How does a binder grip a surface that water already serves well? This site on a ChaB family protein from Cyanophyceae, two helical stretches joined by a short loop, is rich in acids and amides, and a nanobody must replace the hydrogen bonds of any it buries. The structures and all effects on binding come from computed predictions, not measurements.

Target: MAYETVEQIPNDVREKLPEGAQNIFRAAFNSASEDGLNEQEATQVAWNSIRVSYVQGEDGKWQPRPEEKTDHKPIGNMGAA

Starting nanobody: EVQLLESGGGEVQPGGSLRLSCAASGFTLSDYIMSWYRQAPGKQREWVSTISRKGHTAYAESVKGRFTISRDNAKNTLYLQMSSLRAEDTAVYYCAKSNRRGSSWNDADDVDYWGQGTLVTVKP

In silico complex, binder last:
């Protein structure tokens, strides 16, 4: 079984995830399910994929993981510090 | 003939570690979904961990973060690395070969073959 659209993800999951994370959840779930994993197993795979790039905030909603603000340069050369 | 031979069980202190092995013969282990299950005295057998053909892994909530499933395809062997062991982990651990064909979400009892089991005892 697969989630054909993000609207098919359970509502309590979908409400917590921004749209980009909803797409990741769906794709990871479907990939694991196509490999023969059951719903419990595939759900875990989907959440693990979310945790790569997202963290859960204090309000229970997921946000992109905070990262360094640099774009591959040492900070000291920009005068931003 | 398909055989699954578990080893590596034993007694361990709380917080300790063990690695279980399951040597498979009669089939190529990486062609199938493989799982670990366990059964504590007086309880039903419960799922512990699964590794898919492509290498996706999943774990029961009670062991997530403490147990790691893996395989060595050259040795045709499945592993379960257990750490931070607790008294509640005491059980006979079974290696299981699944015949799951994909798309079936609730077919959790589709095990083809079970190993004989290896006992893990975590002292109180």
């Amino acid at each position: 079984m697969a989630y054909e659209t993000v609207e098919q993800i359970p509502n309590d999951v979908r409400e917590k995830l921004p749209e980009g994370a909803q797409n990741i959840f769906r794709a990871a779930f479907n990939s694991a399910s196509e490999d023969g994993l059951n719903e419990q197993e595939a759900t875990q795979v989907a959440w693990n994929s979310i945790r790569v790039s997202y963290v859960q905030g204090e309000d229970g909603k997921w946000q992109p993981r905070p990262e360094e603000k640099t774009d591959h340069k040492p900070i000291g050369n920009m005068g931003a510090a | 003939e398909v055989q699954l031979l578990e080893s590596g069980g034993g007694e361990v202190q709380p917080g300790g570690s063990l690695r279980l092995s399951c040597a498979a013969s009669g089939f190529t282990l990486s062609d199938y979904i493989m799982s670990w299950y366990r059964q504590a005295p007086g309880k039903q057998r419960e799922w512990v961990s699964t590794i898919s053909r492509k290498g996706h892994t999943a774990y029961a909530e009670s062991v997530k973060g403490r147990f790691t499933i893996s395989r060595d395809n050259a040795k045709n062997t499945l592993y379960l690395q257990m750490s931070s062991l607790r008294a509640e982990d005491t059980a006979v651990y079974y290696c299981a070969k699944s015949n799951r064909r994909g798309s079936s979400w609730n077919d959790a009892d589709d095990v083809d073959y079970w190993g004989q089991g290896t006992l893990v005892t975590v002292k109180p």

Numbering runs sequentially along each chain, with no antibody scheme.

## Mutant 1: A58Q

Problem: Ala58, in the binder's CDR2, rests against target Glu41 and Gln44. What does glutamine do here?

Solution: Predicted affinity falls sharply, and no reliable bound structure emerges. The longer side chain probably lacks room.

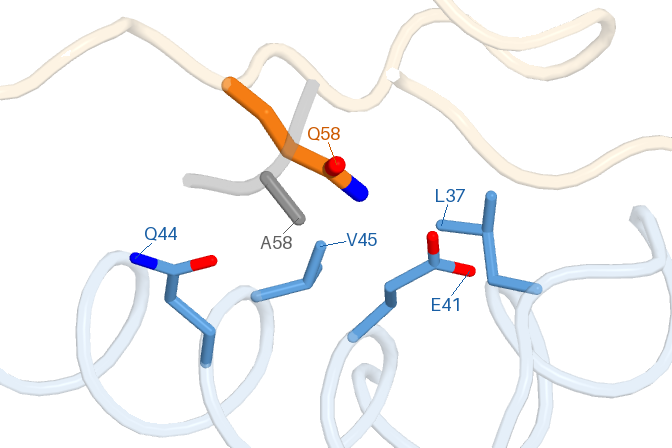
A58Q, with the old side chain gray, the new one orange, and target Leu37, Glu41, Gln44 and Val45 blue. The close-ups each come from a single predicted structure, whose polar contacts are dashed; some don't hold up in repeat predictions, and the text doesn't count them.

## Mutant 2: A58G

Problem: What if the same alanine becomes glycine, leaving no methyl group against target Glu41 and Gln44?

Solution: This is predicted to be damaging, and the binder's placement becomes uncertain. With glutamine also disfavored, alanine seems to fill a small space closely.

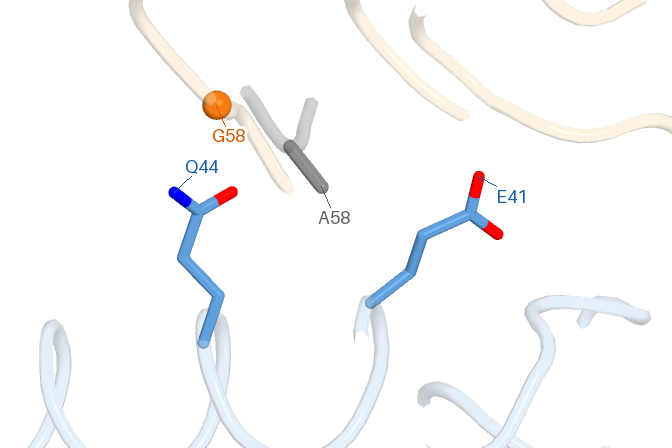
A58G beside target Glu41 and Gln44.

## Mutant 3: R53N

Problem: Arg53 in CDR2 forms a salt bridge with target Asp35 and hydrogen-bonds to its backbone. How does asparagine compare?

Solution: Predicted affinity falls. There is no dependable structure to inspect, but a short, neutral amide cannot form the salt bridge, which is the likely cost.

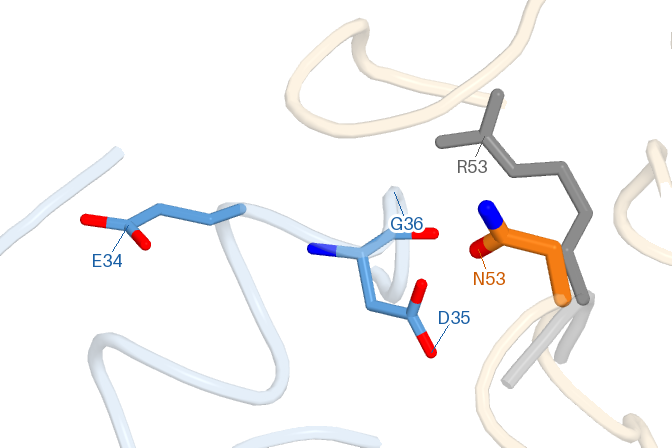
R53N with target Glu34, Asp35 and Gly36.

## Mutant 4: T50E

Problem: Thr50 in CDR2 lies against target Glu41 and hydrogen-bonds to it. What follows when glutamate takes its place?

Solution: The substitution is predicted to be damaging and leaves the binding geometry unresolved. Presumably the two carboxylates repel each other.

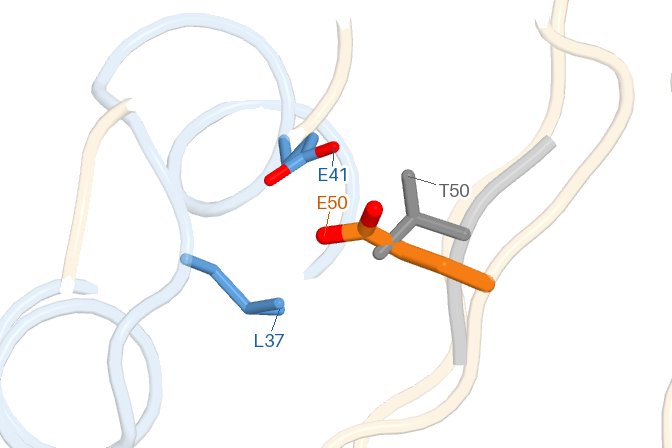
T50E near target Leu37 and Glu41.

## Mutant 5: A108E

Problem: Ala108 in CDR3 has no consistent contact with the target. Does an acid here matter?

Solution: It is predicted to be tolerated. Glu108 also finds no steady partner and probably faces solvent, while framework Trp47 loses contact with target Gln40. The starting nanobody remains the best design so far.

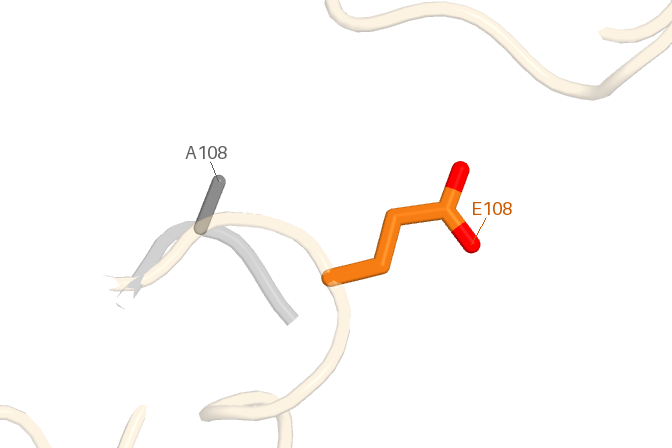
A108E, with the old binder overlaid on the new pose and no target residue near enough to draw.

## Mutant 6: T57I

Problem: Thr57 in CDR2 only grazes target Gln44 and Val45. What comes of isoleucine, similarly branched but nonpolar?

Solution: Predicted affinity rises, and T57I is carried forward. Ile57 grazes the same residues, but neighboring His56 now touches and hydrogen-bonds to target Ser31. The benefit may be indirect, through the way CDR2 sits.

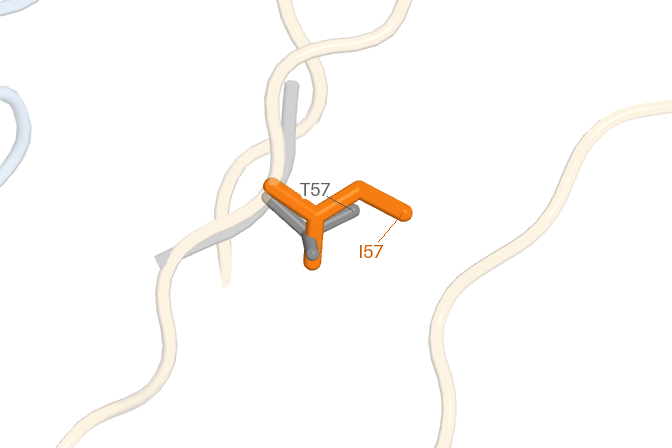
T57I, with no target residue close enough to show.

## Mutant 7: K54N

Problem: Lys54 in CDR2 leans on target Asp35 and hydrogen-bonds to it through the binder's backbone. How does asparagine fare in the T57I design?

Solution: Predicted affinity falls, with no trustworthy placement of the binder. Although the hydrogen bond uses the backbone, lysine's length or its positive charge near Asp35 probably contributes too.

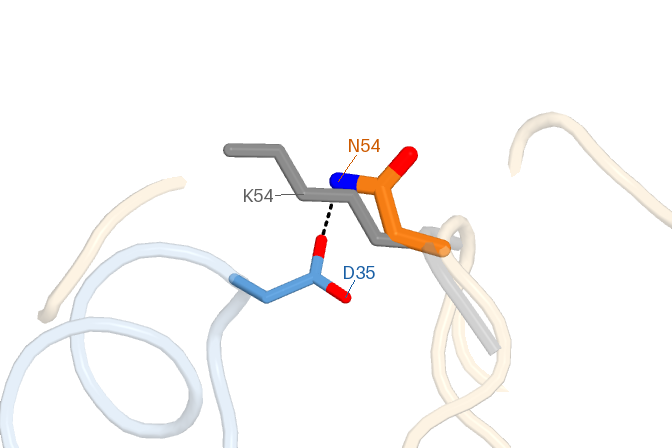
K54N beside target Asp35.

## Mutant 8: G102S

Problem: Gly102 in CDR3 brushes target Ser33, Glu34 and Gly36. What does serine's small polar side chain change?

Solution: Predicted affinity stays about level, and the substitution is not kept. Ser102 brushes only Gly36, and binder Arg53 loses its packing against target Asp35. The hydroxyl apparently finds nothing useful to do.

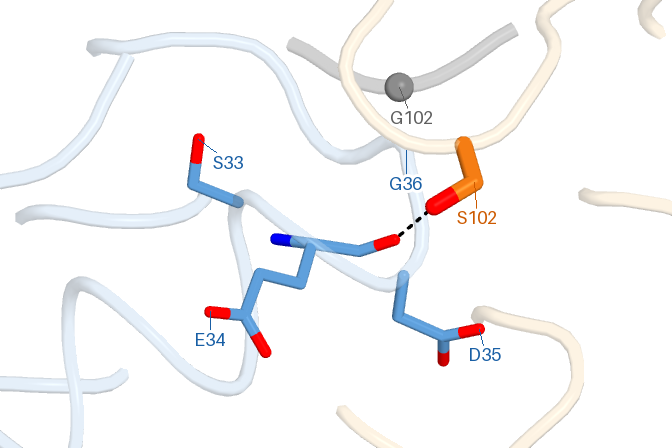
G102S with target Ser33, Glu34, Asp35 and Gly36.

## Mutant 9: W105L

Problem: Trp105 in CDR3 lies against target Met1 and Phe29. What happens with the smaller leucine?

Solution: The swap is predicted to be tolerated, though it is not adopted. Leu105 has no steady target contact, which suggests that the tryptophan's contacts add little.

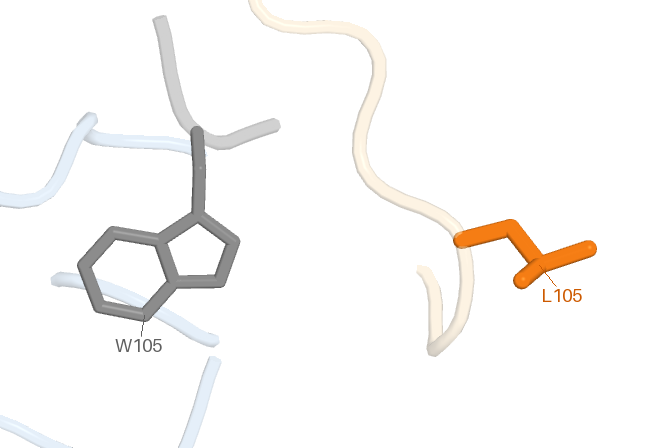
W105L, with the old binder superposed on the new pose and no target residue within drawing range.

## Mutant 10: G102L

Problem: Return to binder Gly102, which skims target Ser33, Glu34 and Gly36. What about a bulky leucine?

Solution: Predicted affinity hardly moves, so glycine stays. Leu102 skims Gly36, while binder Trp105 parts from target Met1 and Phe29. Accepting both serine and leucine, this position seems loosely constrained in this design.

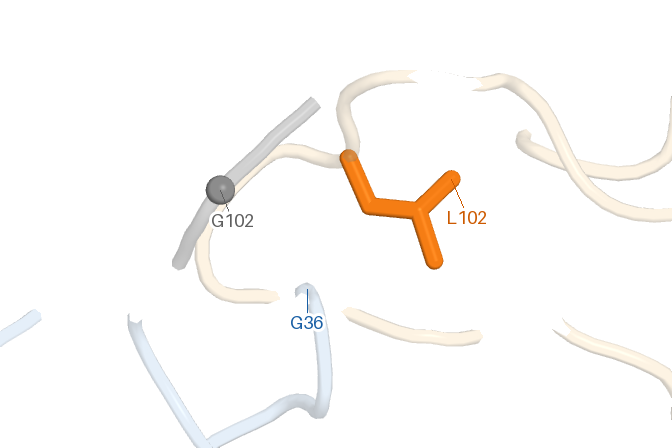
G102L near target Gly36, with the old binder overlaid on the new pose.

## Mutant 11: I57N

Problem: Binder Ile57 makes only glancing contact with target Gln44 and Val45. What is the effect of asparagine?

Solution: It is predicted to be damaging. Asn57 lightly touches target Val45 and Asn48, and binder Trp105 loses target Phe29. Since isoleucine outdoes both threonine and asparagine, nonpolar bulk here may support the shape of CDR2.

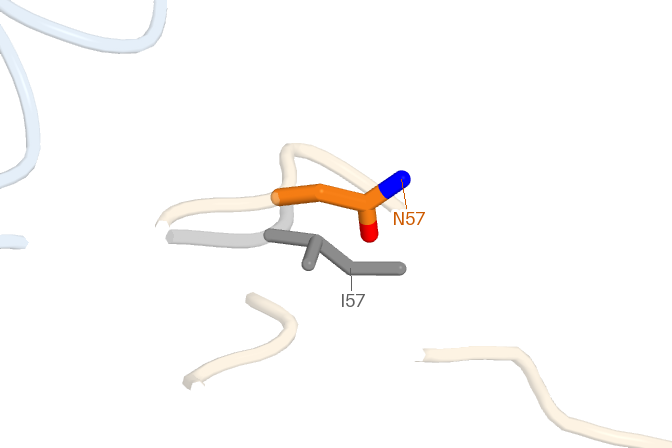
I57N, with no target residue near enough to draw.

## Mutant 12: T50Y

Problem: Binder Thr50 touches and hydrogen-bonds to target Glu41. How does tyrosine, with its hydroxyl on a ring, compare?

Solution: Predicted affinity falls steeply, and the complex cannot be modelled with confidence. The ring probably crowds the interface and carries the hydroxyl too far. Taken with T50E, this argues for a small, neutral hydrogen-bond donor.

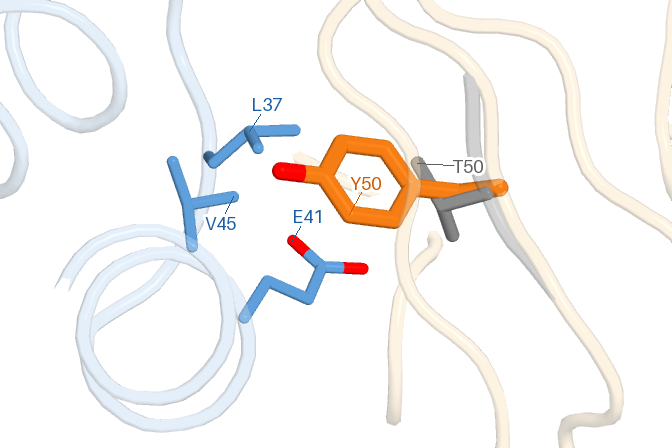
T50Y laid onto the earlier design's pose, with target Leu37, Glu41 and Val45.

## Mutant 13: H56Y

Problem: His56 in CDR2 hydrogen-bonds to target Ser31 and lies across Ser31, Ala32, Asp35 and Val45. What does tyrosine do here?

Solution: It is predicted to be advantageous, making T57I+H56Y the best design so far. Tyr56 keeps the same partners and hydrogen bond, although binder Ser52 loses packing against target Asp35. The larger ring may cover this patch more snugly, but no new contact explains the gain.

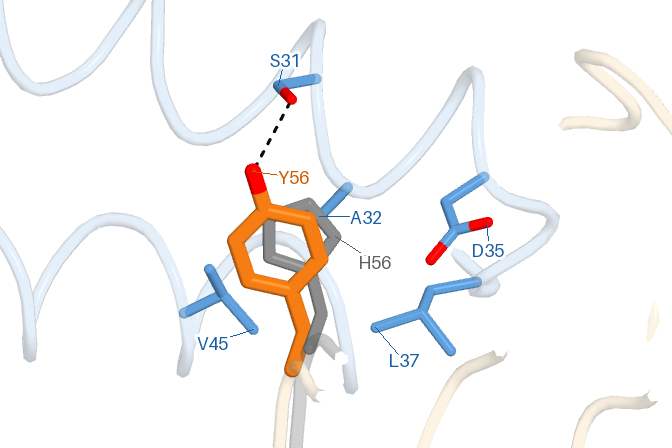
H56Y among target Ser31, Ala32, Asp35, Leu37 and Val45.

## Mutant 14: N99W

Problem: Asn99 in CDR3 has no steady partner on the target. Does a large tryptophan make a difference?

Solution: Predicted affinity rises, and N99W joins the best design so far. Trp99 has no steady target contact either, but the binder shifts. Its Arg100 now meets target Gly36, and its Arg101 gains a backbone-to-backbone hydrogen bond with Gly36 and contact with Leu37. Binder Trp105 leaves target Glu39. The new ring may reshape CDR3 so that its neighbors reach the target's loop.

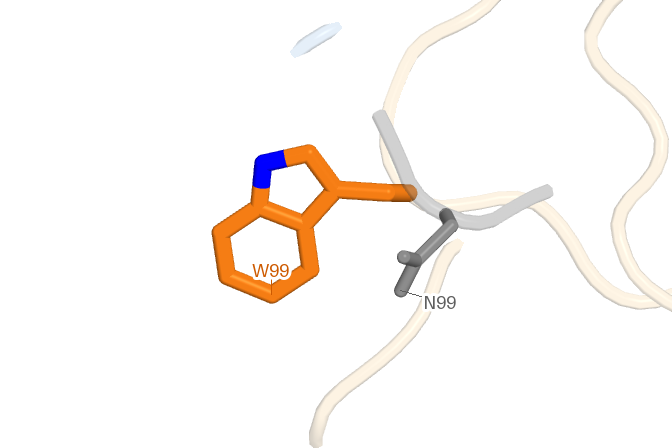
N99W, with no target residue within drawing range.

## Mutant 15: R101K

Problem: Besides its backbone bond to target Gly36, binder Arg101 touches target Leu37, Asn38 and Glu41, forming a salt bridge with the last. What happens with lysine, which carries the same charge?

Solution: The substitution is predicted to be severely damaging. Lys101 holds no steady target contact. Binder Arg100 also loses target Gly36, and binder Arg53 and Gly102 lose hydrogen bonds to the Asp35 backbone and to Asn38, respectively. Arginine's reach and flat guanidinium group seem to matter beyond charge alone.

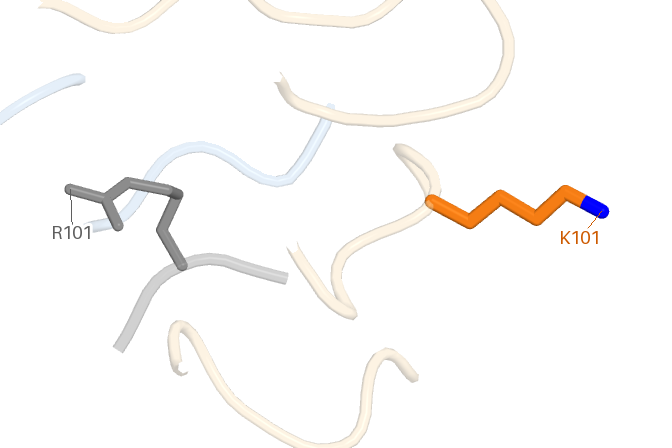
R101K, with the old binder overlaid on the new pose and no target residue close enough to show.

## Mutant 16: R100D

Problem: Arg100 in CDR3 rests on target Gly36. What results from reversing its charge with aspartate?

Solution: Predicted affinity falls a long way. Asp100 has no steady target contact, binder Arg101 loses its bond to target Gly36, and both Arg101 and binder Ile33 lose target Leu37. The acidic surface plausibly repels aspartate, displacing CDR3.

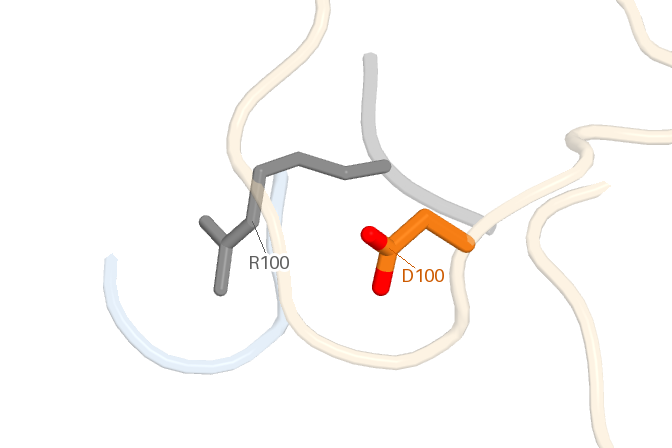
R100D, with the old binder superposed on the new pose and no target residue near enough to draw.

## Mutant 17: W105P

Problem: Binder Trp105 now sits against target Gln40. What does proline, which restricts the backbone, do in its place?

Solution: It is predicted to be tolerated but is not carried forward. Pro105 also touches Gln40. As with leucine earlier, the large aromatic ring appears dispensable.

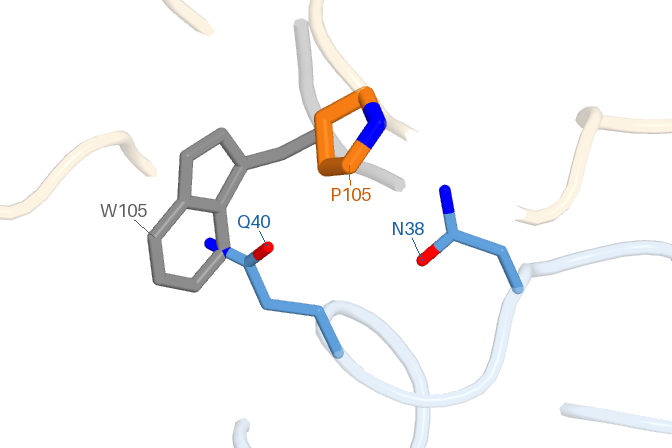
W105P beside target Asn38 and Gln40.

## What the target wants

The best design overall is T57I+H56Y+N99W, with a confidently modelled interface and a predicted affinity far above that of the start.

Final nanobody: EVQLLESGGGEVQPGGSLRLSCAASGFTLSDYIMSWYRQAPGKQREWVSTISRKGYIAYAESVKGRFTISRDNAKNTLYLQMSSLRAEDTAVYYCAKSWRRGSSWNDADDVDYWGQGTLVTVKP

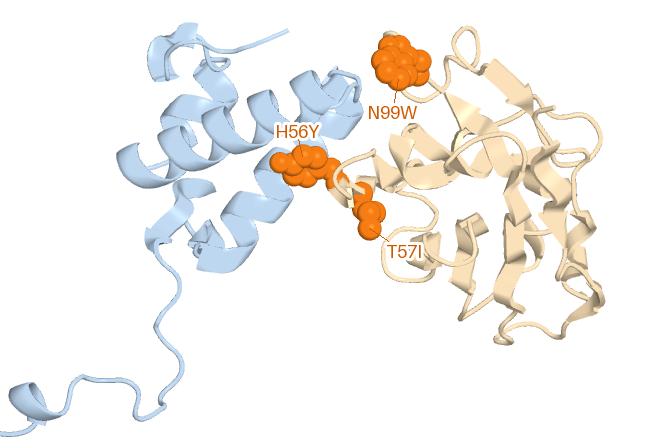
The whole final complex, with the target pale blue, the binder pale orange and the side chains of T57I+H56Y+N99W as orange spheres.

The predictions favor a binder that surrounds two target acids with partners. Target Asp35 takes hydrogen bonds from binder Ser52, Arg53 and Lys54, and the basic residues at 53 and 54 are preferred over asparagine. Target Glu41 pairs with the small hydroxyl side chain of binder Thr50 and with Arg101, while Ala58 fits closely alongside. Between the acids, target Gly36, Leu37 and Asn38 form a loop held by binder Ile33, Arg100, Arg101 and Gly102, partly through backbone hydrogen bonds.

They also favor tyrosine at binder position 56, lying across the helices, along with isoleucine at 57 and tryptophan at 99, which seem to help by positioning their neighbors. Binder positions 102, 105 and 108 accept the substitutions tried, though 102 is varied only before the shift that comes with N99W.

The changes to avoid, according to the predictions, are acid at binder positions 50 or 100, bulk at 50 or 58, glycine at 58, asparagine at 53, 54 or 57, and even the seemingly conservative lysine at 101.